Engineer: The target is an anti-sigma factor antagonist from Actinomycetota, possibly a single domain of it: MSFTTKVHTDDGVVTIRLTGELDSRSAPSLNEIIVEATESTVRRLVLLAEDLTYMSSAGLRCLVFAHQKLGRGVDIVLVGATPEVAETIRLTGFDRSLVMQGATER

The starting binder is an antibody Fv: VH: EVQLVESGAEVKKPGSSVKVSCKASGGTFNIDAISWVRQAPGQGLEWMGRIFEIFGATRYAQKFQGRVTITADESTSTAYMELSSLRSEDTAVYYCARPDDDLDNNALGYWGQGTTVTVSS VL: QSALTQPASVSGSLGQSVTISCTGTSSEVGHRFVVSWYQQHPGKAPNLMIYDTDRPSGVSNRFSGSKSGNTASLTISGLQAEDEADYYCSSQGKKLTLVFGGGTKLTVL

Predicted starting complex, target first:
Amino acid sequence: MSFTTKVHTDDGVVTIRLTGELDSRSAPSLNEIIVEATESTVRRLVLLAEDLTYMSSAGLRCLVFAHQKLGRGVDIVLVGATPEVAETIRLTGFDRSLVMQGATER
Amino acid sequence: EVQLVESGAEVKKPGSSVKVSCKASGGTFNIDAISWVRQAPGQGLEWMGRIFEIFGATRYAQKFQGRVTITADESTSTAYMELSSLRSEDTAVYYCARPDDDLDNNALGYWGQGTTVTVSS
Amino acid sequence: QSALTQPASVSGSLGQSVTISCTGTSSEVGHRFVVSWYQQHPGKAPNLMIYDTDRPSGVSNRFSGSKSGNTASLTISGLQAEDEADYYCSSQGKKLTLVFGGGTKLTVL
């Protein structure tokens, strides 16, 4: 039930590893991390989602917030999302604003 | 502060359509999911559908699939709900609602005042 | 497909506590069960009181939410006359739909 992140920035590429459940309780902390990690110029935001076991609508709004903050010139890449998380994103249409990568078929 | 203002009451004949508008102010229209919820006299709340405005995607309750169309015009911050092939049982108050800024899209924190639609011959 | 079941009515005396239940069906079990609670006075739009177990800004701390398994509960403590209203639960349905319970009429004695 805990939500944790690990952030790494290298040459404008911000990588955030997401672990656990992203919901209304954890979303505020992720928003703060995104704001802090993107204070400088960002060329790409990479979200590692292999260990993201759940994402609510509040969690999705964090990703929408990141998209709006960074603008059209910055790719947001979601790697390794589970089938359930990927489905949530596709049902809202937000998949058209992300680059979705990784093996989710297992 | 978020406000939702709906269009005025309507009286309609069976078989016609109605289109209710919902103008939003005070919030970020293009990231908030607008829902439409109706309530027939003496009855409970019934969710009709939702639009995710930023992406234009819609979801409808199965009961209304094929009769309801929800749209949005970002330039005027206005959402619309159109219900076709009206019957007397569609007589209800129609609400628009949106999520609270800090909560899930399923937590409807802001509501319009309601639009009464009466379907009678 | 999920349905939300609420009692049709509950009652309580002034100053006491009352609890309203909301139970989901097993057809959609396997996802997190998260319930919102709304209060509606006659002729008024619903008002969001609880999301999951959190209270939105401006809602009295006399209102609290809890959950166990597929049942969520709204508890109103220190019952006041103005608490007499209809109460609805809602939860996410399949494919990002939303479902309301049938509603509970609270009578304050």

Where does it sit?

Analyst: It covers a largely helical surface, including target Ser57, Arg61, Val64, Leu91 and Thr92, and reaches loop residues such as Glu21, Tyr54 and Ser56. All structures and binding effects here are computed, not measured. Numbering is sequential along each chain and follows no antibody scheme. Each candidate is compared with the reference, the best design so far.

Engineer: What does VH Phe55→Asn do in CDR-H2?

Analyst: Predicted affinity is far lower. The phenylalanine lies against target Val64, Thr92, Gly93 and Phe94 and makes a backbone hydrogen bond to Arg96. The asparagine variant has no reliable pose, but a plausible cost is the loss of a flat ring over this patch.

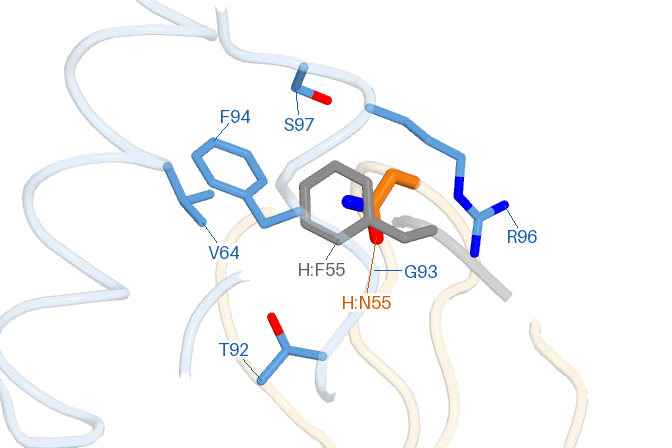
VH Phe55→Asn, old side chain gray and new orange, with target residues including Val64, Thr92 and Phe94 in blue. The close-ups each come from a single predicted structure, whose polar contacts are dashed; only those that persist from model to model count as bonds in the text.

Engineer: And VH Ile31→His, in CDR-H1?

Analyst: Predicted binding is about the same. Isoleucine rests on target Val64, whereas histidine only grazes Gln68. Elsewhere, VH Asp104 gains a hydrogen bond to target Ser57 and VL Asp54 a salt bridge to target Arg25, perhaps offsetting the lost packing. Isoleucine stays.

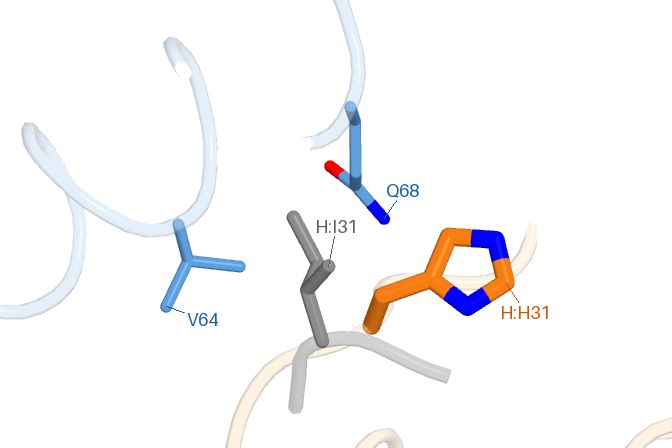
VH Ile31→His beside target Val64 and Gln68.

Engineer: What about its neighbor, VH Asp32→Tyr?

Analyst: The modelled interaction gets much stronger, and this candidate becomes the reference. Aspartate has no steady partner, while tyrosine packs against target Arg61. VH Ile31 also reaches that arginine, VH Ile54 meets target Val64, and VL Asp54 pairs with target Arg25. An aromatic ring suits arginine's broad, flat end, so the gain probably reflects better packing there and nearby.

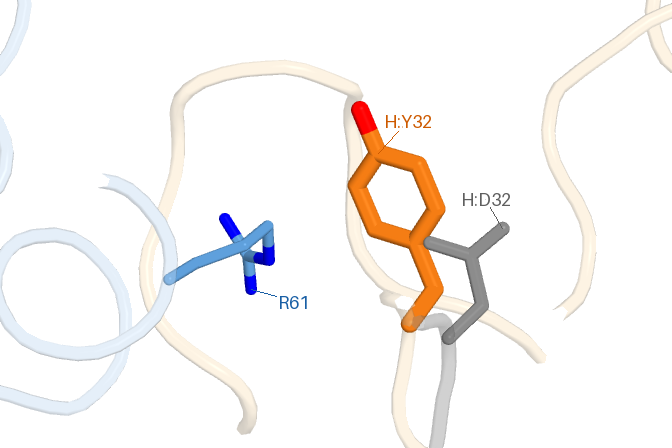
VH Asp32→Tyr with target Arg61.

Engineer: How does VH Asp102→Pro fare in CDR-H3?

Analyst: It is predicted to bind far worse. Aspartate only brushes target Ser24, Ala58 and Arg61, which hardly explains such a loss, and the variant cannot be placed with confidence. Proline restricts the backbone and may distort the loop.

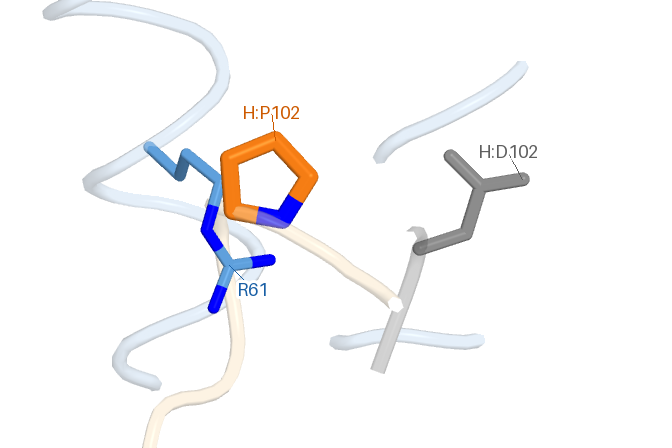
VH Asp102→Pro, laid onto the earlier design's pose, near target Arg61.

Engineer: What happens with VH Phe55→Tyr?

Analyst: Predicted affinity is essentially unchanged. Tyrosine keeps target Gly93 and Phe94, packs against Arg96 and Ser97, and hydrogen-bonds to Ser97. It gives up target Val64, Thr92 and the backbone bond to Arg96, while VH Ile54 leaves target Gln68. The trade looks even, and the reference stands.

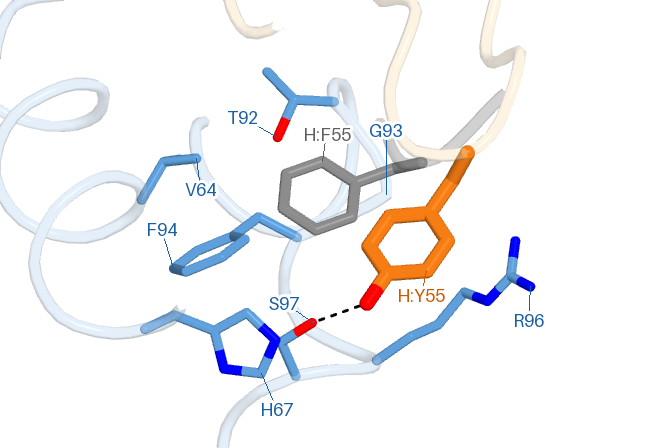
VH Phe55→Tyr with target residues including Gly93, Phe94, Arg96 and Ser97.

Engineer: And VH Asp104→Leu, in CDR-H3?

Analyst: That is computed to be strongly unfavorable. Aspartate hydrogen-bonds to target Ser56 and the backbone of Ser57 and Ala58. There is no dependable pose for the variant, but leucine's side chain cannot accept hydrogen bonds, so it likely leaves these polar groups unsatisfied.

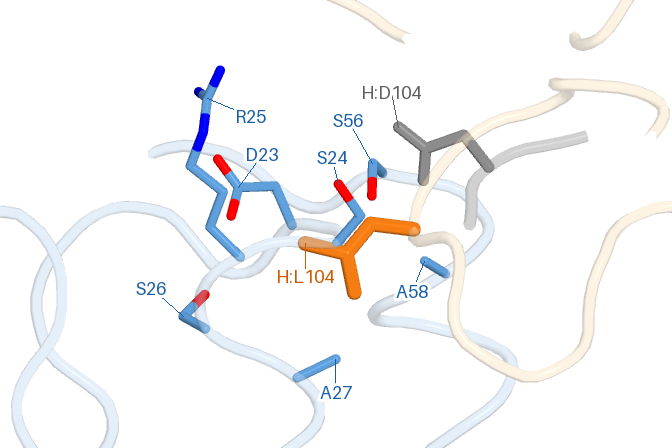
VH Asp104→Leu, laid onto the earlier design's pose, near target Ser24, Ser56 and Ala58.

Engineer: What does VL Arg32→Ile do in CDR-L1?

Analyst: It is predicted to impair binding. Arginine forms a salt bridge with target Glu21, hydrogen-bonds to the Thr53 backbone and leans on Tyr54. Isoleucine retains only the packing, which suggests that arginine's polar tip contributes.

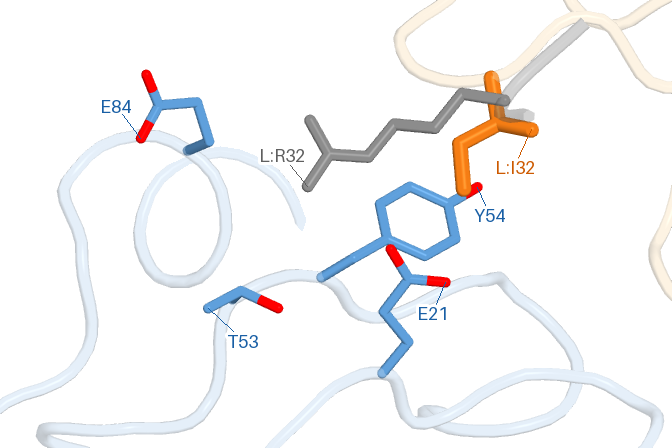
VL Arg32→Ile with target Glu21, Thr53, Tyr54 and Glu84.

Engineer: How about VH Asn105→Asp, in CDR-H3?

Analyst: Predicted affinity is higher, and the substitution joins VH Tyr32 in the reference. Both residues pack against target Ser57 and make a backbone hydrogen bond to it. The hydrogen bond to target Arg61, however, becomes a salt bridge. Adding a complementary charge with almost no change of shape is the likely benefit.

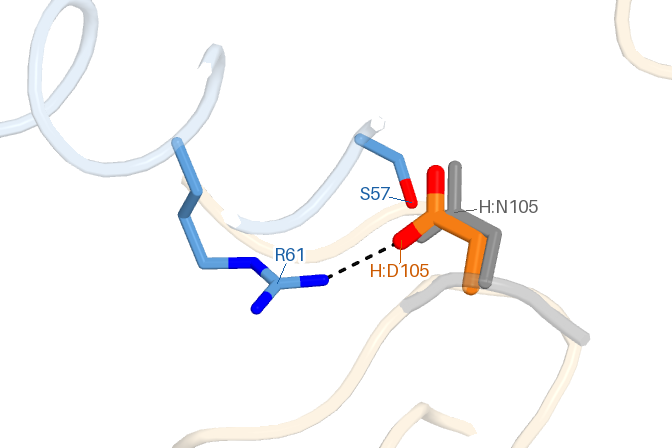
VH Asn105→Asp with target Ser57 and Arg61.

Engineer: And VL Asp52→Glu, in CDR-L2?

Analyst: The computed effect is about neutral, so aspartate stays. Its salt bridge with target Arg25 disappears, and the longer glutamate finds no lasting contact. That bridge seems to add little.

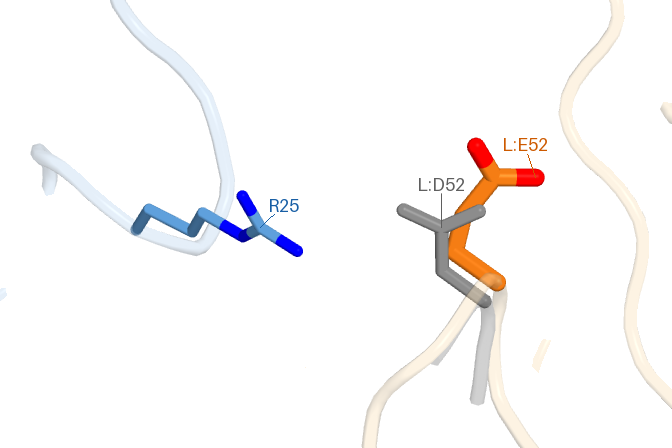
VL Asp52→Glu near target Arg25.

Engineer: What comes of VH Asp105→Arg?

Analyst: The modelled interaction gets much weaker. Aspartate engages target Ser57 and Arg61, while the arginine variant has no trustworthy pose. A bulky positive side chain would presumably crowd the site and repel target Arg61, consistent with acid ranking above amide, and amide above base.

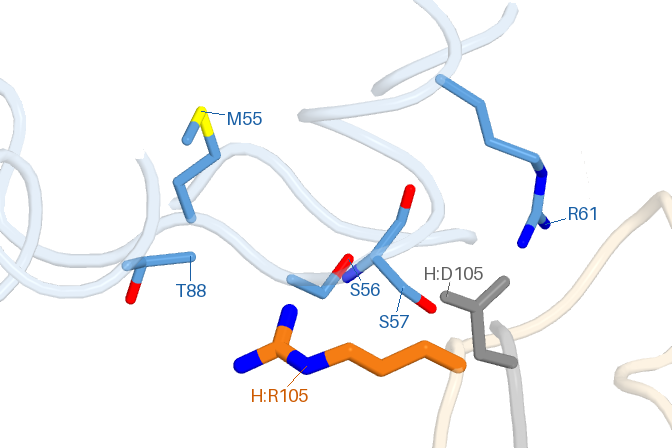
VH Asp105→Arg with target residues including Ser57, Arg61 and Thr88.

Engineer: And VH Asp104→Arg?

Analyst: Predicted affinity falls sharply. In the reference, aspartate hydrogen-bonds to target Ser56 and the Ala58 backbone; the variant's placement is uncertain. Together with the leucine result, this suggests a need for a compact acceptor, which suits the exposed backbone NH groups at the start of a helix.

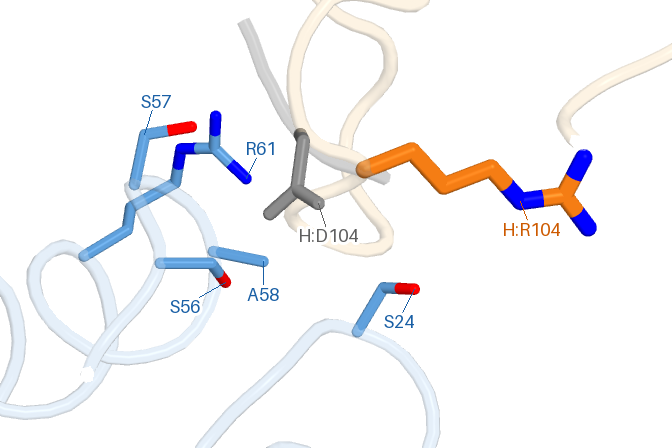
VH Asp104→Arg, laid onto the earlier design's pose, near target Ser56, Ser57, Ala58 and Arg61.

Engineer: What about VH Leu103→Gln, in the same loop?

Analyst: This candidate is predicted to bind worse. Both residues make a backbone hydrogen bond to target Arg61, so the contacts do not explain the preference for leucine.

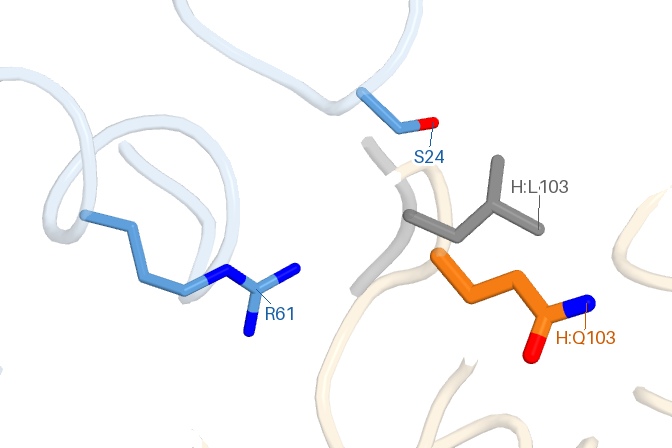
VH Leu103→Gln with target Ser24 and Arg61.

Engineer: How does VL Lys95→Glu fare in CDR-L3?

Analyst: Predicted binding hardly moves, and lysine stays. Glutamate loses the salt bridge to target Glu87 but still lies against Leu91, while VH Phe55 loses contact with target Thr92. The side chain's carbon stem may matter more here than its charge.

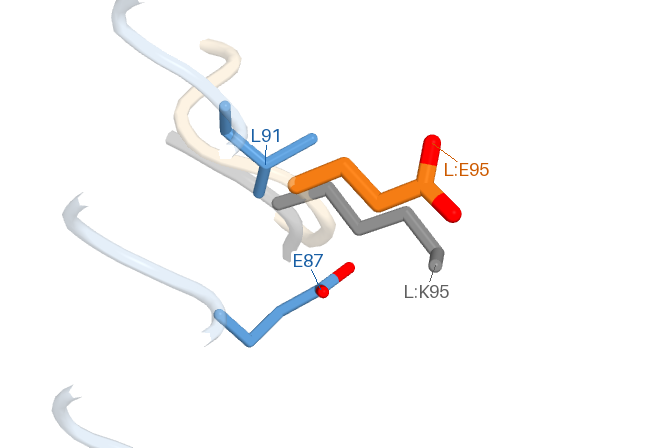
VL Lys95→Glu with target Glu87 and Leu91.

Engineer: And VL Asp54→Thr, in CDR-L2?

Analyst: The modelled interaction is about as strong as before, leaving the reference unchanged. Aspartate forms a salt bridge with target Arg25, and threonine has no stable contact. VL Asp52 pairs with the same arginine in the reference, so the two acids may cover for each other.

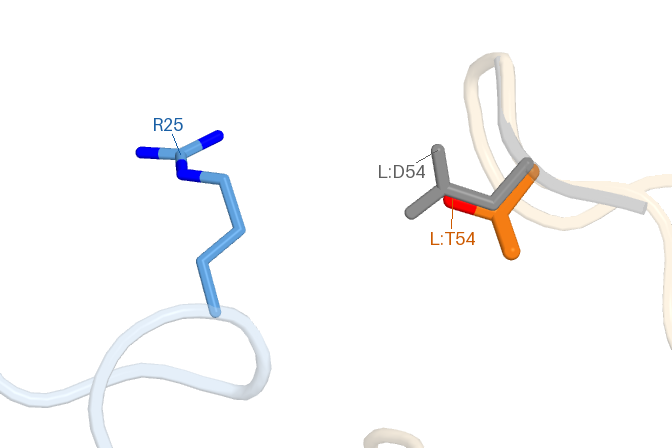
VL Asp54→Thr near target Arg25.

Engineer: What does VH Phe55→His do?

Analyst: It is predicted to improve binding and enters the reference. Phenylalanine covers target Val64, Thr92, Gly93 and Phe94; histidine sits against Gly93 and Arg96 and hydrogen-bonds to Ser97. VH Ile54 also shifts from target Val64 and Gln68 to Phe94. Tyrosine reaches target Ser97 without a gain, so that bond alone is an unlikely explanation. The smaller ring may fit better while letting its neighbor repack.

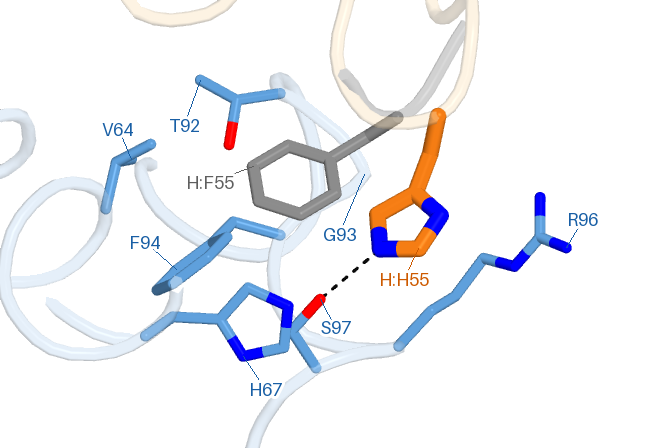
VH Phe55→His with target residues including Gly93, Phe94, Arg96 and Ser97.

Engineer: And VH Phe52→Leu, also in CDR-H2?

Analyst: That is computed to be unfavorable. Phenylalanine presses against target Thr92, which leucine scarcely reaches. VH Ile54 moves from target Phe94 back to Gln68, and VH His55 gains packing with target Phe94 and a backbone hydrogen bond to Arg96. These adjustments apparently do not make up for the missing ring.

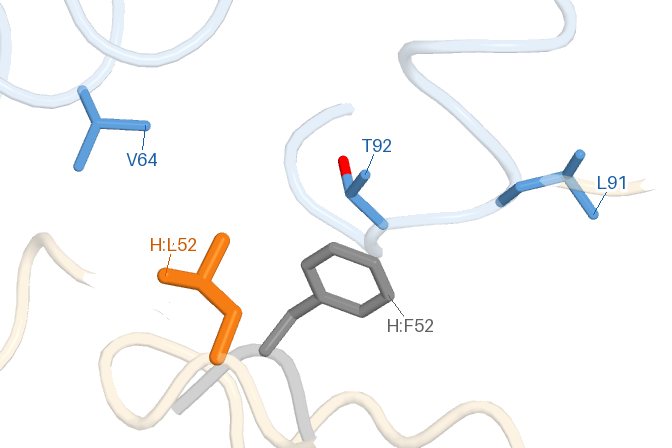
VH Phe52→Leu with target Val64, Leu91 and Thr92.

Engineer: What about VH Glu53→Pro, next to it?

Analyst: Predicted affinity stays about level. Neither residue makes sustained contact with the target, and the loop seems to tolerate proline here. The reference keeps glutamate.

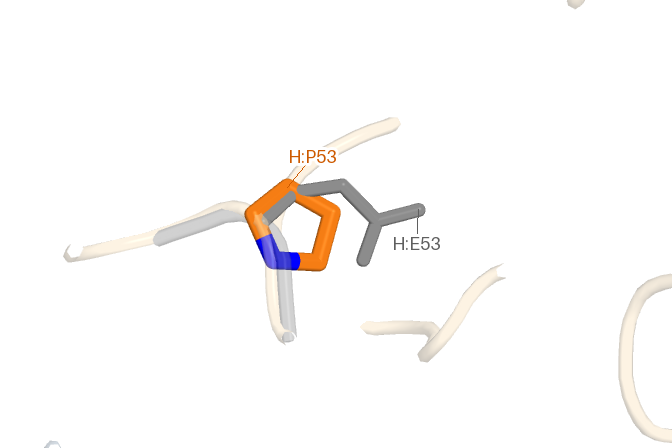
VH Glu53→Pro, with no target residue close enough to be drawn.

Engineer: Which design ranks best overall?

Analyst: The one carrying VH Asp32→Tyr/Phe55→His/Asn105→Asp, which has a confidently modelled interface and is predicted to bind far better than the start: VH: EVQLVESGAEVKKPGSSVKVSCKASGGTFNIYAISWVRQAPGQGLEWMGRIFEIHGATRYAQKFQGRVTITADESTSTAYMELSSLRSEDTAVYYCARPDDDLDDNALGYWGQGTTVTVSS VL: QSALTQPASVSGSLGQSVTISCTGTSSEVGHRFVVSWYQQHPGKAPNLMIYDTDRPSGVSNRFSGSKSGNTASLTISGLQAEDEADYYCSSQGKKLTLVFGGGTKLTVL

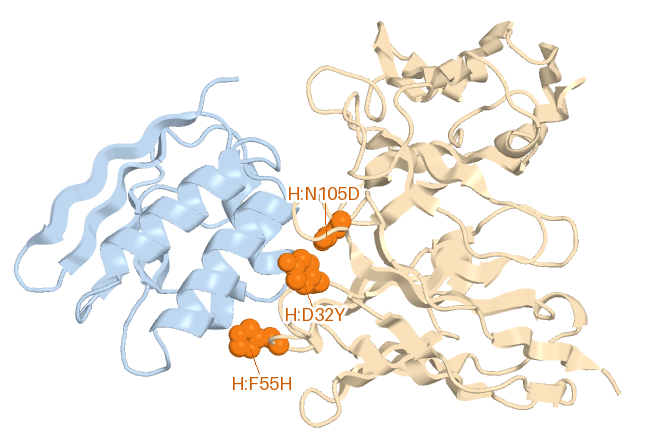
The whole final complex, target pale blue and binder pale orange, with side chains that differ from the start as orange spheres.

Engineer: So what does this target want from a binder?

Analyst: The predictions favor surrounding target Arg61 with tyrosine at VH 32 and aspartate at VH 105, while VH Asp104 accepts hydrogen bonds from target Ser56 to Ala58. Along target Thr92 to Ser97 they favor rings: phenylalanine at VH 52, and histidine ahead of phenylalanine or tyrosine at VH 55. They also prefer arginine at VL 32, beside target Tyr54, and leucine at VH 103. The salt bridges from VL 52, 54 and 95 each appear dispensable when changed singly, and VH 31 and 53 tolerate the substitutions tried. The changes to avoid most, given their large predicted losses, are asparagine at VH 55, proline at VH 102, leucine or arginine at VH 104, and arginine at VH 105.